The target was arsenate reductase (the sequence may cover just one domain of it).

Target sequence: MALTFYWYPKCGTCRKAKKWLDEHGIAYEAVHIVENPPSKALLKDFYEKSGLPIKRLFNTSGQKYRELGLKDKIPEMSDEEALELLASDGMLIKRPVLAGDAFAMFGFKEDAYEKLLKK

Starting minibinder: QRKRRLYAFDADMMEDYIEQYEGDLSPRQLRRLRRILRRAARKGKVTKREYRRLMRRYYEVVGEATRRKGFFGEEDREEYRAAQQ

Predicted starting complex, target first:
């Protein structure tokens, strides 16, 4: 049951997810997503396990996403280019990321966490 | 000549903003929030001034619903404060 929780401590959504995990006694390793972002290879694994389109891995409400104009650029990127960009700057990754052996979840929805993590 | 900076704002961004607080808002608050964000999403691009106005209105809807619960993070507070300038 090795869960890794990539988060940004200043992010409200991340704090909600962390509080939920702690309150439900879920064991996990916390990793600061900006200081120790997942590698490109690890992000590819998360991407494949998530079932999400590549654009949903991006922190679209973030300042850096806006300033880099990524809405217009991402449709022209291959998946490999997008994963490389995500790996280059943890502020670009939609957070939190909760990753296990068989899944990776981007963002926090309480009902999704309940469905996956509670019996 | 100075270049005017435009920020992209699309349906995916609208969904991300709504998703952050969806469980904390009443159906009426969600409808108001969707109305506010949809206008920007239809344009696809907004100026920096338009973005700040959009965020001010956004945080007007969500701020009172969430502050008492402690989910309003430091990053969100920084954006809220910047939007009031």
């Amino acid at each position: 049951m090795a869960l890794t929780f990539y988060w940004y401590p200043k992010c409200g959504t991340c704090r909600k997810a962390k509080k939920w995990l702690d309150e439900h006694g879920i064991a996990y390793e916390a990793v600061h997503i900006v200081e120790n972002p997942p590698s490109k290879a690890l992000l590819k694994d998360f991407y494949e396990k998530s079932g999400l389109p590549i654009k949903r891995l991006f922190n679209t409400s973030g300042q850096k996403y806006r300033e880099l104009g990524l809405k217009d650029k991402i449709p022209e990127m291959s998946d490999e280019e997008a994963l490389e960009l995500l790996a280059s700057d943890g502020m670009l990754i939609k957070r939190p990321v909760l990753a296990g052996d068989a899944f990776a979840m981007f963002g926090f929805k309480e009902d999704a966490y309940e469905k996956l993590l509670k019996k | 000549q100075r270049k005017r900076r435009l920020y992209a704002f699309d349906a995916d961004m609208m969904e991300d903003y709504i998703e952050q607080y969806e469980g904390d808002l009443s159906p009426r608050q969600l409808r108001r929030l969707r109305r506010i964000l949809r206008r920007a999403a239809r344009k696809g691009k907004v100026t920096k001034r338009e973005y700040r106005r959009l965020m001010r209105r956004y945080y007007e809807v969500v701020g009172e619903a969430t502050r008492r619960k402690g989910f309003f993070g430091e990053e969100d507070r920084e954006e809220y404060r910047a939007a009031q300038q």

All structures and binding outcomes here came from computational prediction, and none was measured in an assay.

The first mutant carried D12→T in the binder's helix 1, where the aspartate lay against target K55 and formed a salt bridge with it. With this mutation, the binder's predicted affinity fell, and the starting design remained the parent. The mutant could not be placed reliably on the target. Threonine is uncharged, so losing the pairing with lysine was a likely cause.

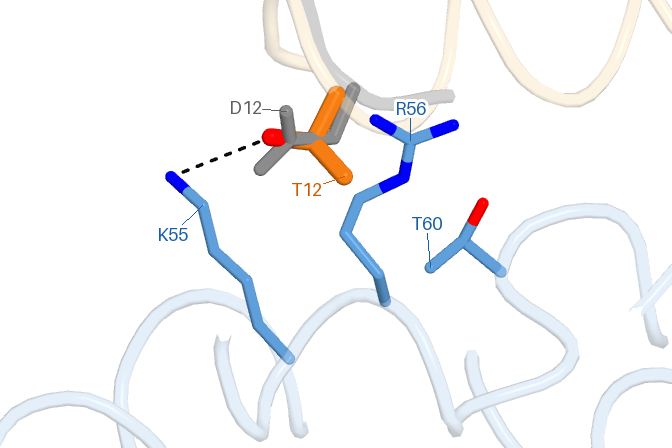
D12→T near target K55, R56 and T60, with the old side chain in gray, the new one in orange and target residues in blue. Here and below, any dashes link polar atoms that lie close in one sampled model; the text counts only contacts that most of the models share.

M13→F and Y17→Q came together in helix 1. M13 had only grazed target T60, Y65 and R66, while Y17 rested on target S61 and hydrogen-bonded to its backbone. With the parent as the baseline, the pair lowered predicted affinity. No dependable pose emerged. Glutamine lacks tyrosine's flat ring and phenylalanine is less pliable than methionine, so either could have spoiled the fit.

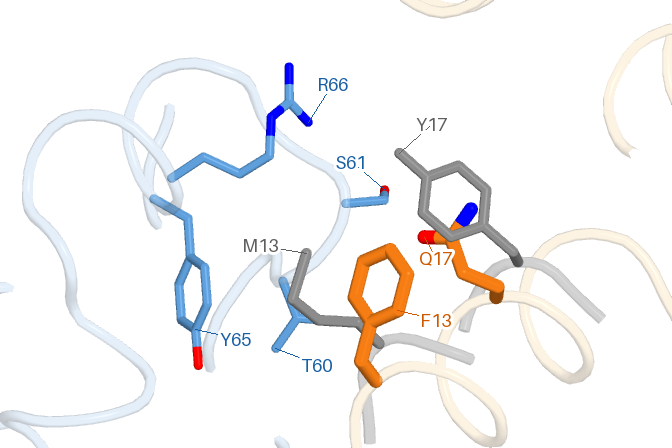
M13→F and Y17→Q with target T60, S61, Y65 and R66.

The next mutant combined E15→Q in helix 1 with E75→D in helix 4. E15 had no lasting target contact. E75 lay against target Y8 and K10, shared a backbone hydrogen bond with K10 and formed a salt bridge with target R95. The modelled association seemed to deteriorate, and the binder's placement became uncertain. Aspartate may have been too short to reach R95, although E15→Q also removed a negative charge from a binder facing many basic residues.

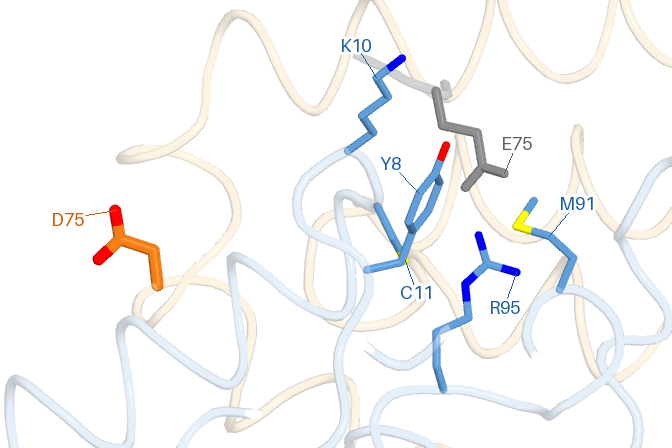
E75→D, laid onto the parent's pose, with target Y8, K10, C11, M91 and R95.

M13→I alone replaced the methionine that brushed target T60, Y65 and R66. The model indicated a stronger interface, and this mutant became the parent. I13 was also only in light contact, with target T60, Y65 and K71, while the backbone of binder G70 gained a hydrogen bond to target R15. The stiffer, branched side chain may have settled helix 1, but its own contacts did not explain the gain.

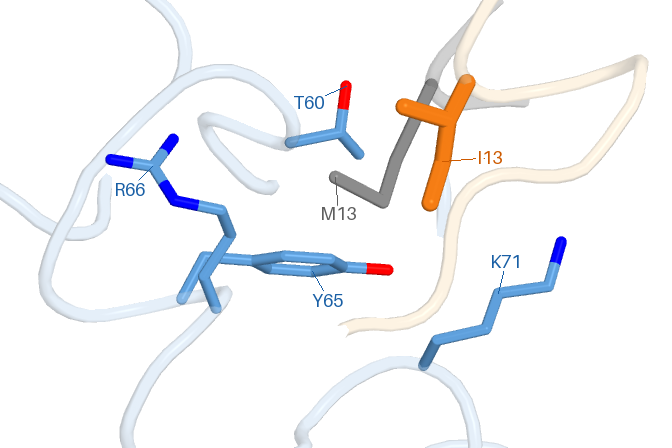
M13→I with target T60, Y65, R66 and K71.

Y17→L and E22→L both put leucine into helix 1. In this parent Y17 hydrogen-bonded to target R66 as well as engaging S61, and E22 just reached target K109. Predicted affinity fell sharply, with no trustworthy pose. Leucine's side chain cannot make tyrosine's hydrogen bonds, a plausible cause, though the charge lost at position 22 may have contributed.

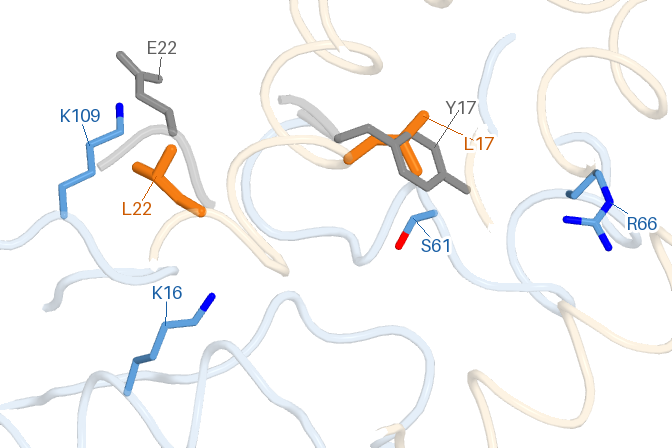
Y17→L and E22→L with target K16, S61, R66 and K109.

I13→L was paired with E19→Y, again in helix 1. I13 made glancing contacts with target T60, Y65 and K71, whereas E19 formed salt bridges with target R56 and K94 and leaned on K109. Relative to the parent, the pair greatly lowered computed affinity. The model found no convincing arrangement. A bulky, neutral tyrosine probably suited that basic patch poorly, but its effect could not be separated from the leucine's.

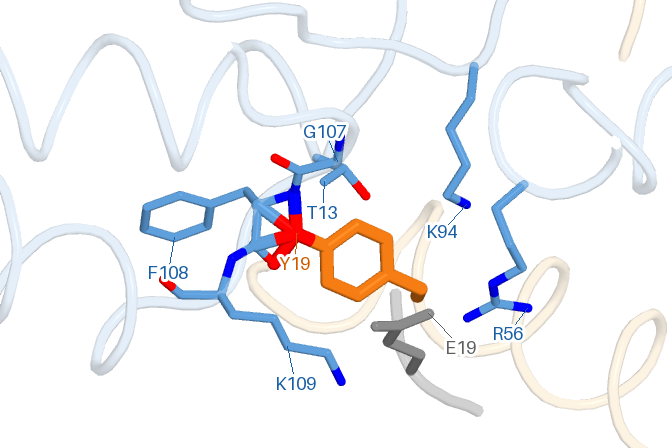
E19→Y with target T13, R56, K94, G107, F108 and K109.

E22→V in helix 1 came with Y51→F in helix 3. E22 skimmed target K109, and Y51 both lay against target R66 and hydrogen-bonded to it. The predicted association seemed to hold, and the parent was kept. V22 made no persistent contact, while F51 stayed against R66 without the hydrogen bond. Binder D16 lost its salt bridge to target R56, and binder D76 its hydrogen bond to the backbone of target G12. The hydroxyl at position 51 appeared dispensable, perhaps because the ring alone supported the arginine.

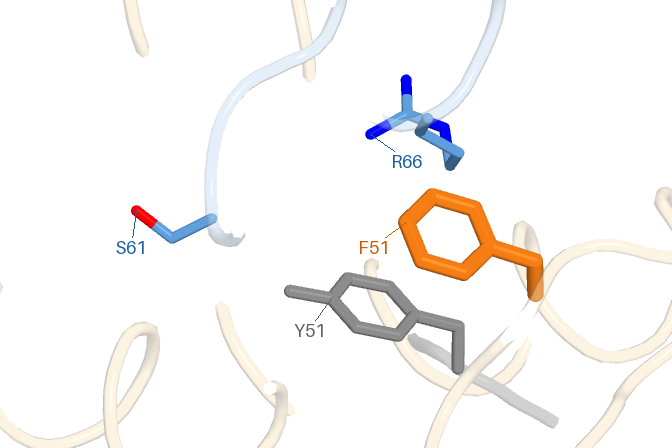
Y51→F with target S61 and R66.

A8→E changed a loop residue nestled against target K71, and the accompanying Y17→K replaced the tyrosine bonded to target S61 and R66. The model predicted a much weaker interface and gave no reliable pose. Lysine at position 17 would have brought a positive charge close to R66, and glutamate may have been too large for the alanine's place despite the nearby K71.

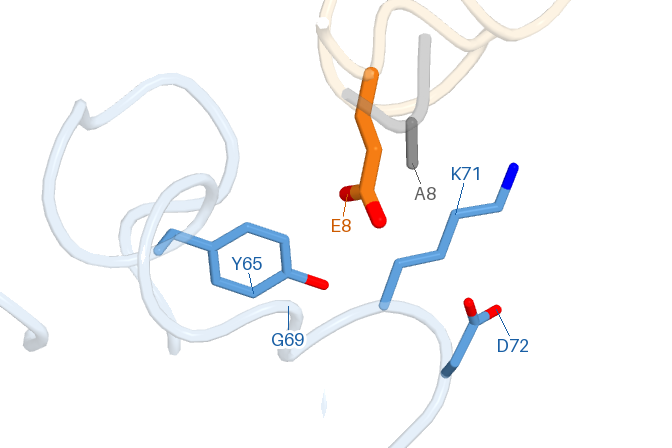
A8→E with target Y65, G69, K71 and D72.

G73→M added a side chain in the loop before helix 4, where glycine had only faint contact with target K10, G12 and R15. With it, predicted affinity dropped steeply. M73 settled against target Y8 and K10, and the pose shifted. The backbone of binder E19 gained a hydrogen bond to target T13, but binder D12, Y17 and D24 lost their polar links to target K71, R66 and K16, respectively. In this parent, accommodating methionine apparently cost more along helix 1 than it returned.

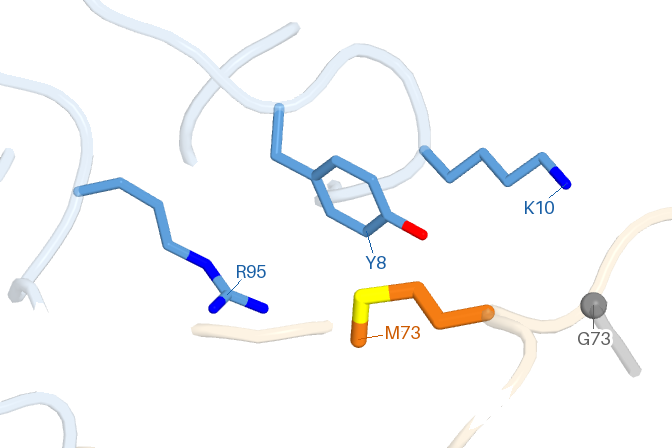
G73→M with target Y8, K10 and R95, the old binder laid onto the new pose.

E74→I and E75→A altered neighbors in helix 4. Both glutamates lay against target K10 and hydrogen-bonded with it backbone to backbone, and E75 also contacted target Y8 and paired with R95. Against the parent, the mutations lowered predicted affinity by a wide margin. The complex was left poorly defined. Removing both acids beside K10 and R95 probably weakened the electrostatic attraction there.

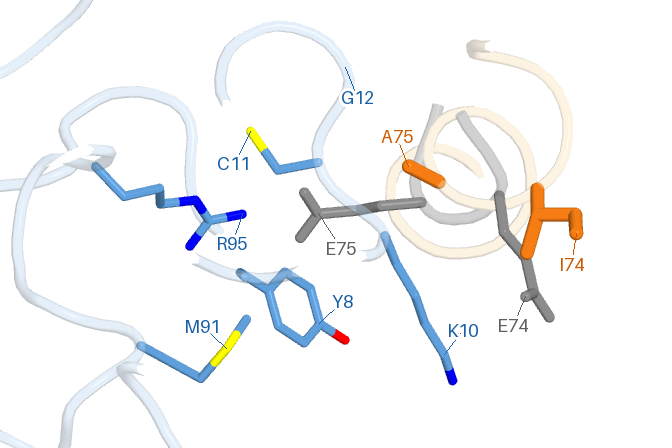
E74→I and E75→A with target Y8, K10, C11, G12, M91 and R95.

E75→S changed only the glutamate that met target Y8, K10 and R95. The computed association seemed to deteriorate. S75 kept the backbone bond to K10 and lay against target Y8, K10 and C11, but the salt bridge to R95 disappeared, as did the hydrogen bond from binder Y17 to target R66. New contacts from binder I13, Q20 and F71 to target K71, T13 and K19, respectively, did not compensate. This suggested that the acidic side chain mattered in this pose.

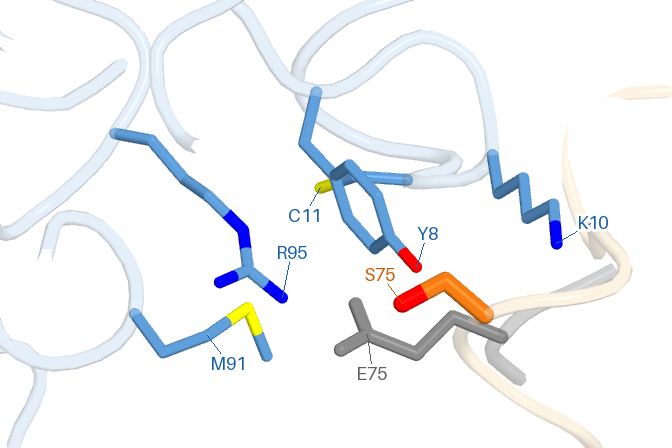
E75→S with target Y8, K10, C11, M91 and R95.

D12→E and Q20→N in helix 1 were combined with A82→E in helix 4. D12 had salt bridges to target K55 and K71, Q20 hydrogen-bonded to target S61, and A82 had no regular target contact. The model said the set strengthened the interface, and it became the new parent. E12 kept both salt bridges and also lay along K55, N20 only brushed target T13 and S61, and E82 made no stable contact. Binder I13 closed up against target K71, although binder D16 and E19 lost their salt bridges to target K94, and binder D76 its bond to target G12. Glutamate's longer reach or the added negative charge may have helped, but no mutation could be credited individually.

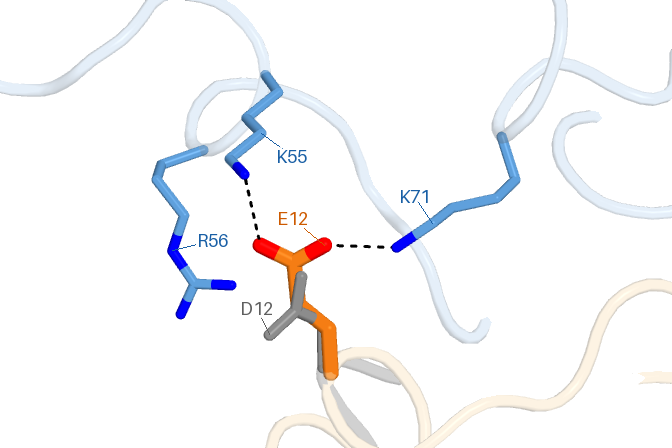
D12→E with target K55, R56 and K71.

I13→M and Y17→F were joined by R68→E in helix 3. I13 sat against target K71, Y17 engaged target S61 and R66, and R68 had no consistent partner on the target. Predicted affinity fell a long way, and no credible pose was found. The mutant undid the earlier gain at position 13 and removed the hydroxyl at position 17, either of which could have contributed.

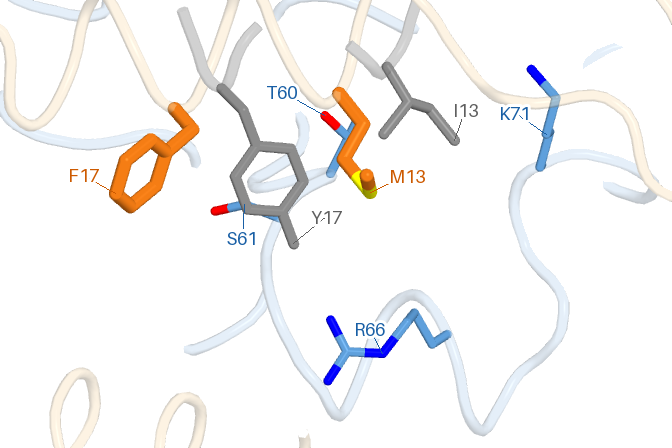
I13→M and Y17→F with target T60, S61, R66 and K71.

Y17→V and E75→L replaced the tyrosine bonded to target S61 and R66 and the glutamate beside target Y8, K10 and R95. Compared with the parent, they lowered modelled affinity severely. The binder's position could not be resolved. Nonpolar side chains could reproduce neither the tyrosine's hydrogen bonds nor the glutamate's salt bridge, so both sites probably suffered.

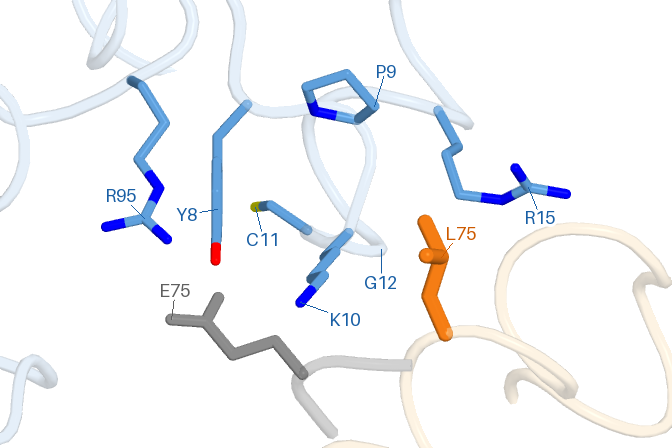
E75→L, laid onto the parent's pose, with target Y8, P9, K10, C11, G12, R15 and R95.

Another mutant carried I13→W, Y17→F and, in helix 3, K69→E. I13 rested on target K71, Y17 bonded to target S61 and R66, and K69 grazed target K19. The predicted association seemed to deteriorate greatly, leaving the pose in doubt. Tryptophan may have crowded the interface, and the tyrosine hydroxyl was again missing.

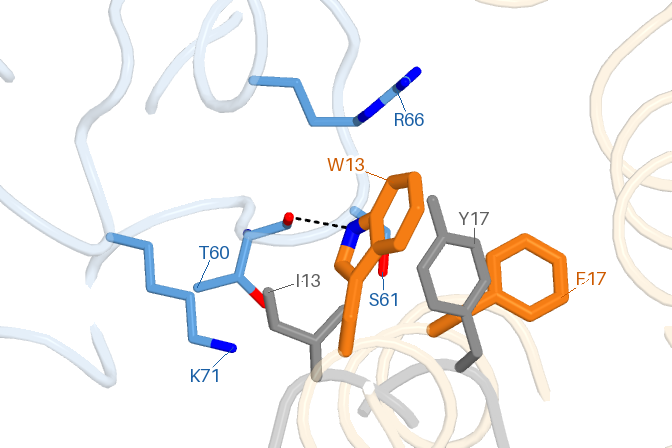
I13→W and Y17→F with target T60, S61, R66 and K71.

G73→M was tried on the current parent together with R77→E in helix 4. G73 lightly contacted target K10, G12 and R15, and R77 had no sustained target contact. The model predicted a stronger interface, and both mutations were kept. M73 lay against target Y8, K10 and C11, while E77 found no steady partner. The pose shifted, moving binder I13 from target K71 to T60, where binder D16 gained packing and a hydrogen bond to the backbone. Binder E12 lost its salt bridge to target K55, and binder Y17 its bond to the backbone of target S61. Since G73→M alone had fared much worse, the gain probably depended on R77→E, the mutations inherited in between, or both.

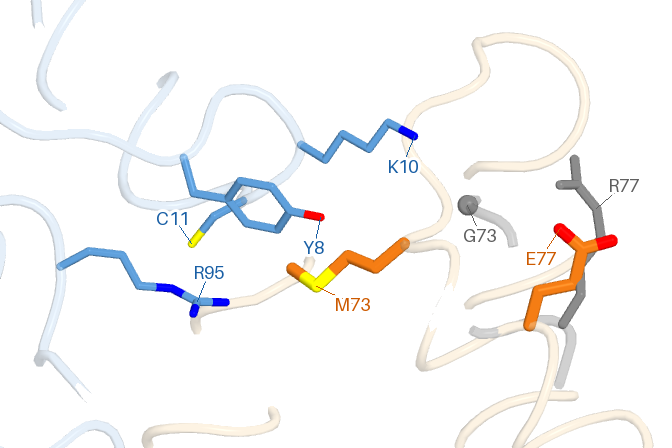
G73→M and R77→E with target Y8, K10, C11 and R95, the old binder laid onto the new pose.

That mutant was the best overall, carrying D12→E, M13→I, Q20→N, G73→M, R77→E and A82→E. It was predicted to bind far better than the starting design, with a confidently modelled interface.

Final sequence: QRKRRLYAFDAEIMEDYIENYEGDLSPRQLRRLRRILRRAARKGKVTKREYRRLMRRYYEVVGEATRRKGFFMEEDEEEYREAQQ

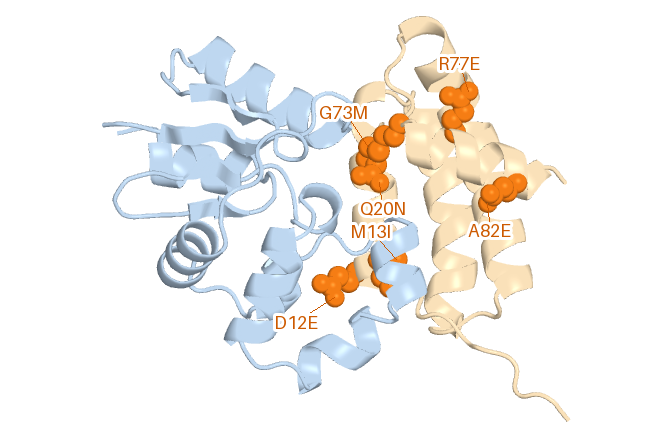
The final complex, with the target in pale blue, the binder in pale orange and side chains that differ from the start as orange spheres.

Overall, the predictions favored an acidic helix 1 facing the target's lysines and arginines. In the final pose, binder E12 and the loop residue D10 paired with target K71, binder D16 and E19 with target K94, binder E22 with target K16, and binder D24 with target R15. Outside that region, binder E79 paired with target R66, and binder K45 with target D72.

Around target residues 60 to 66, the predictions favored isoleucine at binder position 13, against T60, and tyrosine at 17, which lay on S61 and hydrogen-bonded to R66 and the backbone of G62. Every mutant lacking Y17 fared worse, though each carried other mutations too. Binder N20 hydrogen-bonded to target S61 and R95, and at binder position 51 an aromatic ring against target R66 seemed sufficient. Methionine at binder position 73 covered target Y8, K10 and C11, but was favored only in the later, more acidic binder.

The changes to avoid, as predicted, were removing the charge at binder position 12 and, on evidence from combined mutations only, placing large aromatics at 13 or 19 or replacing Y17. Mutants that replaced binder E75 also fared worse in the earlier pose, although that residue was no longer among the main contacts in the final one.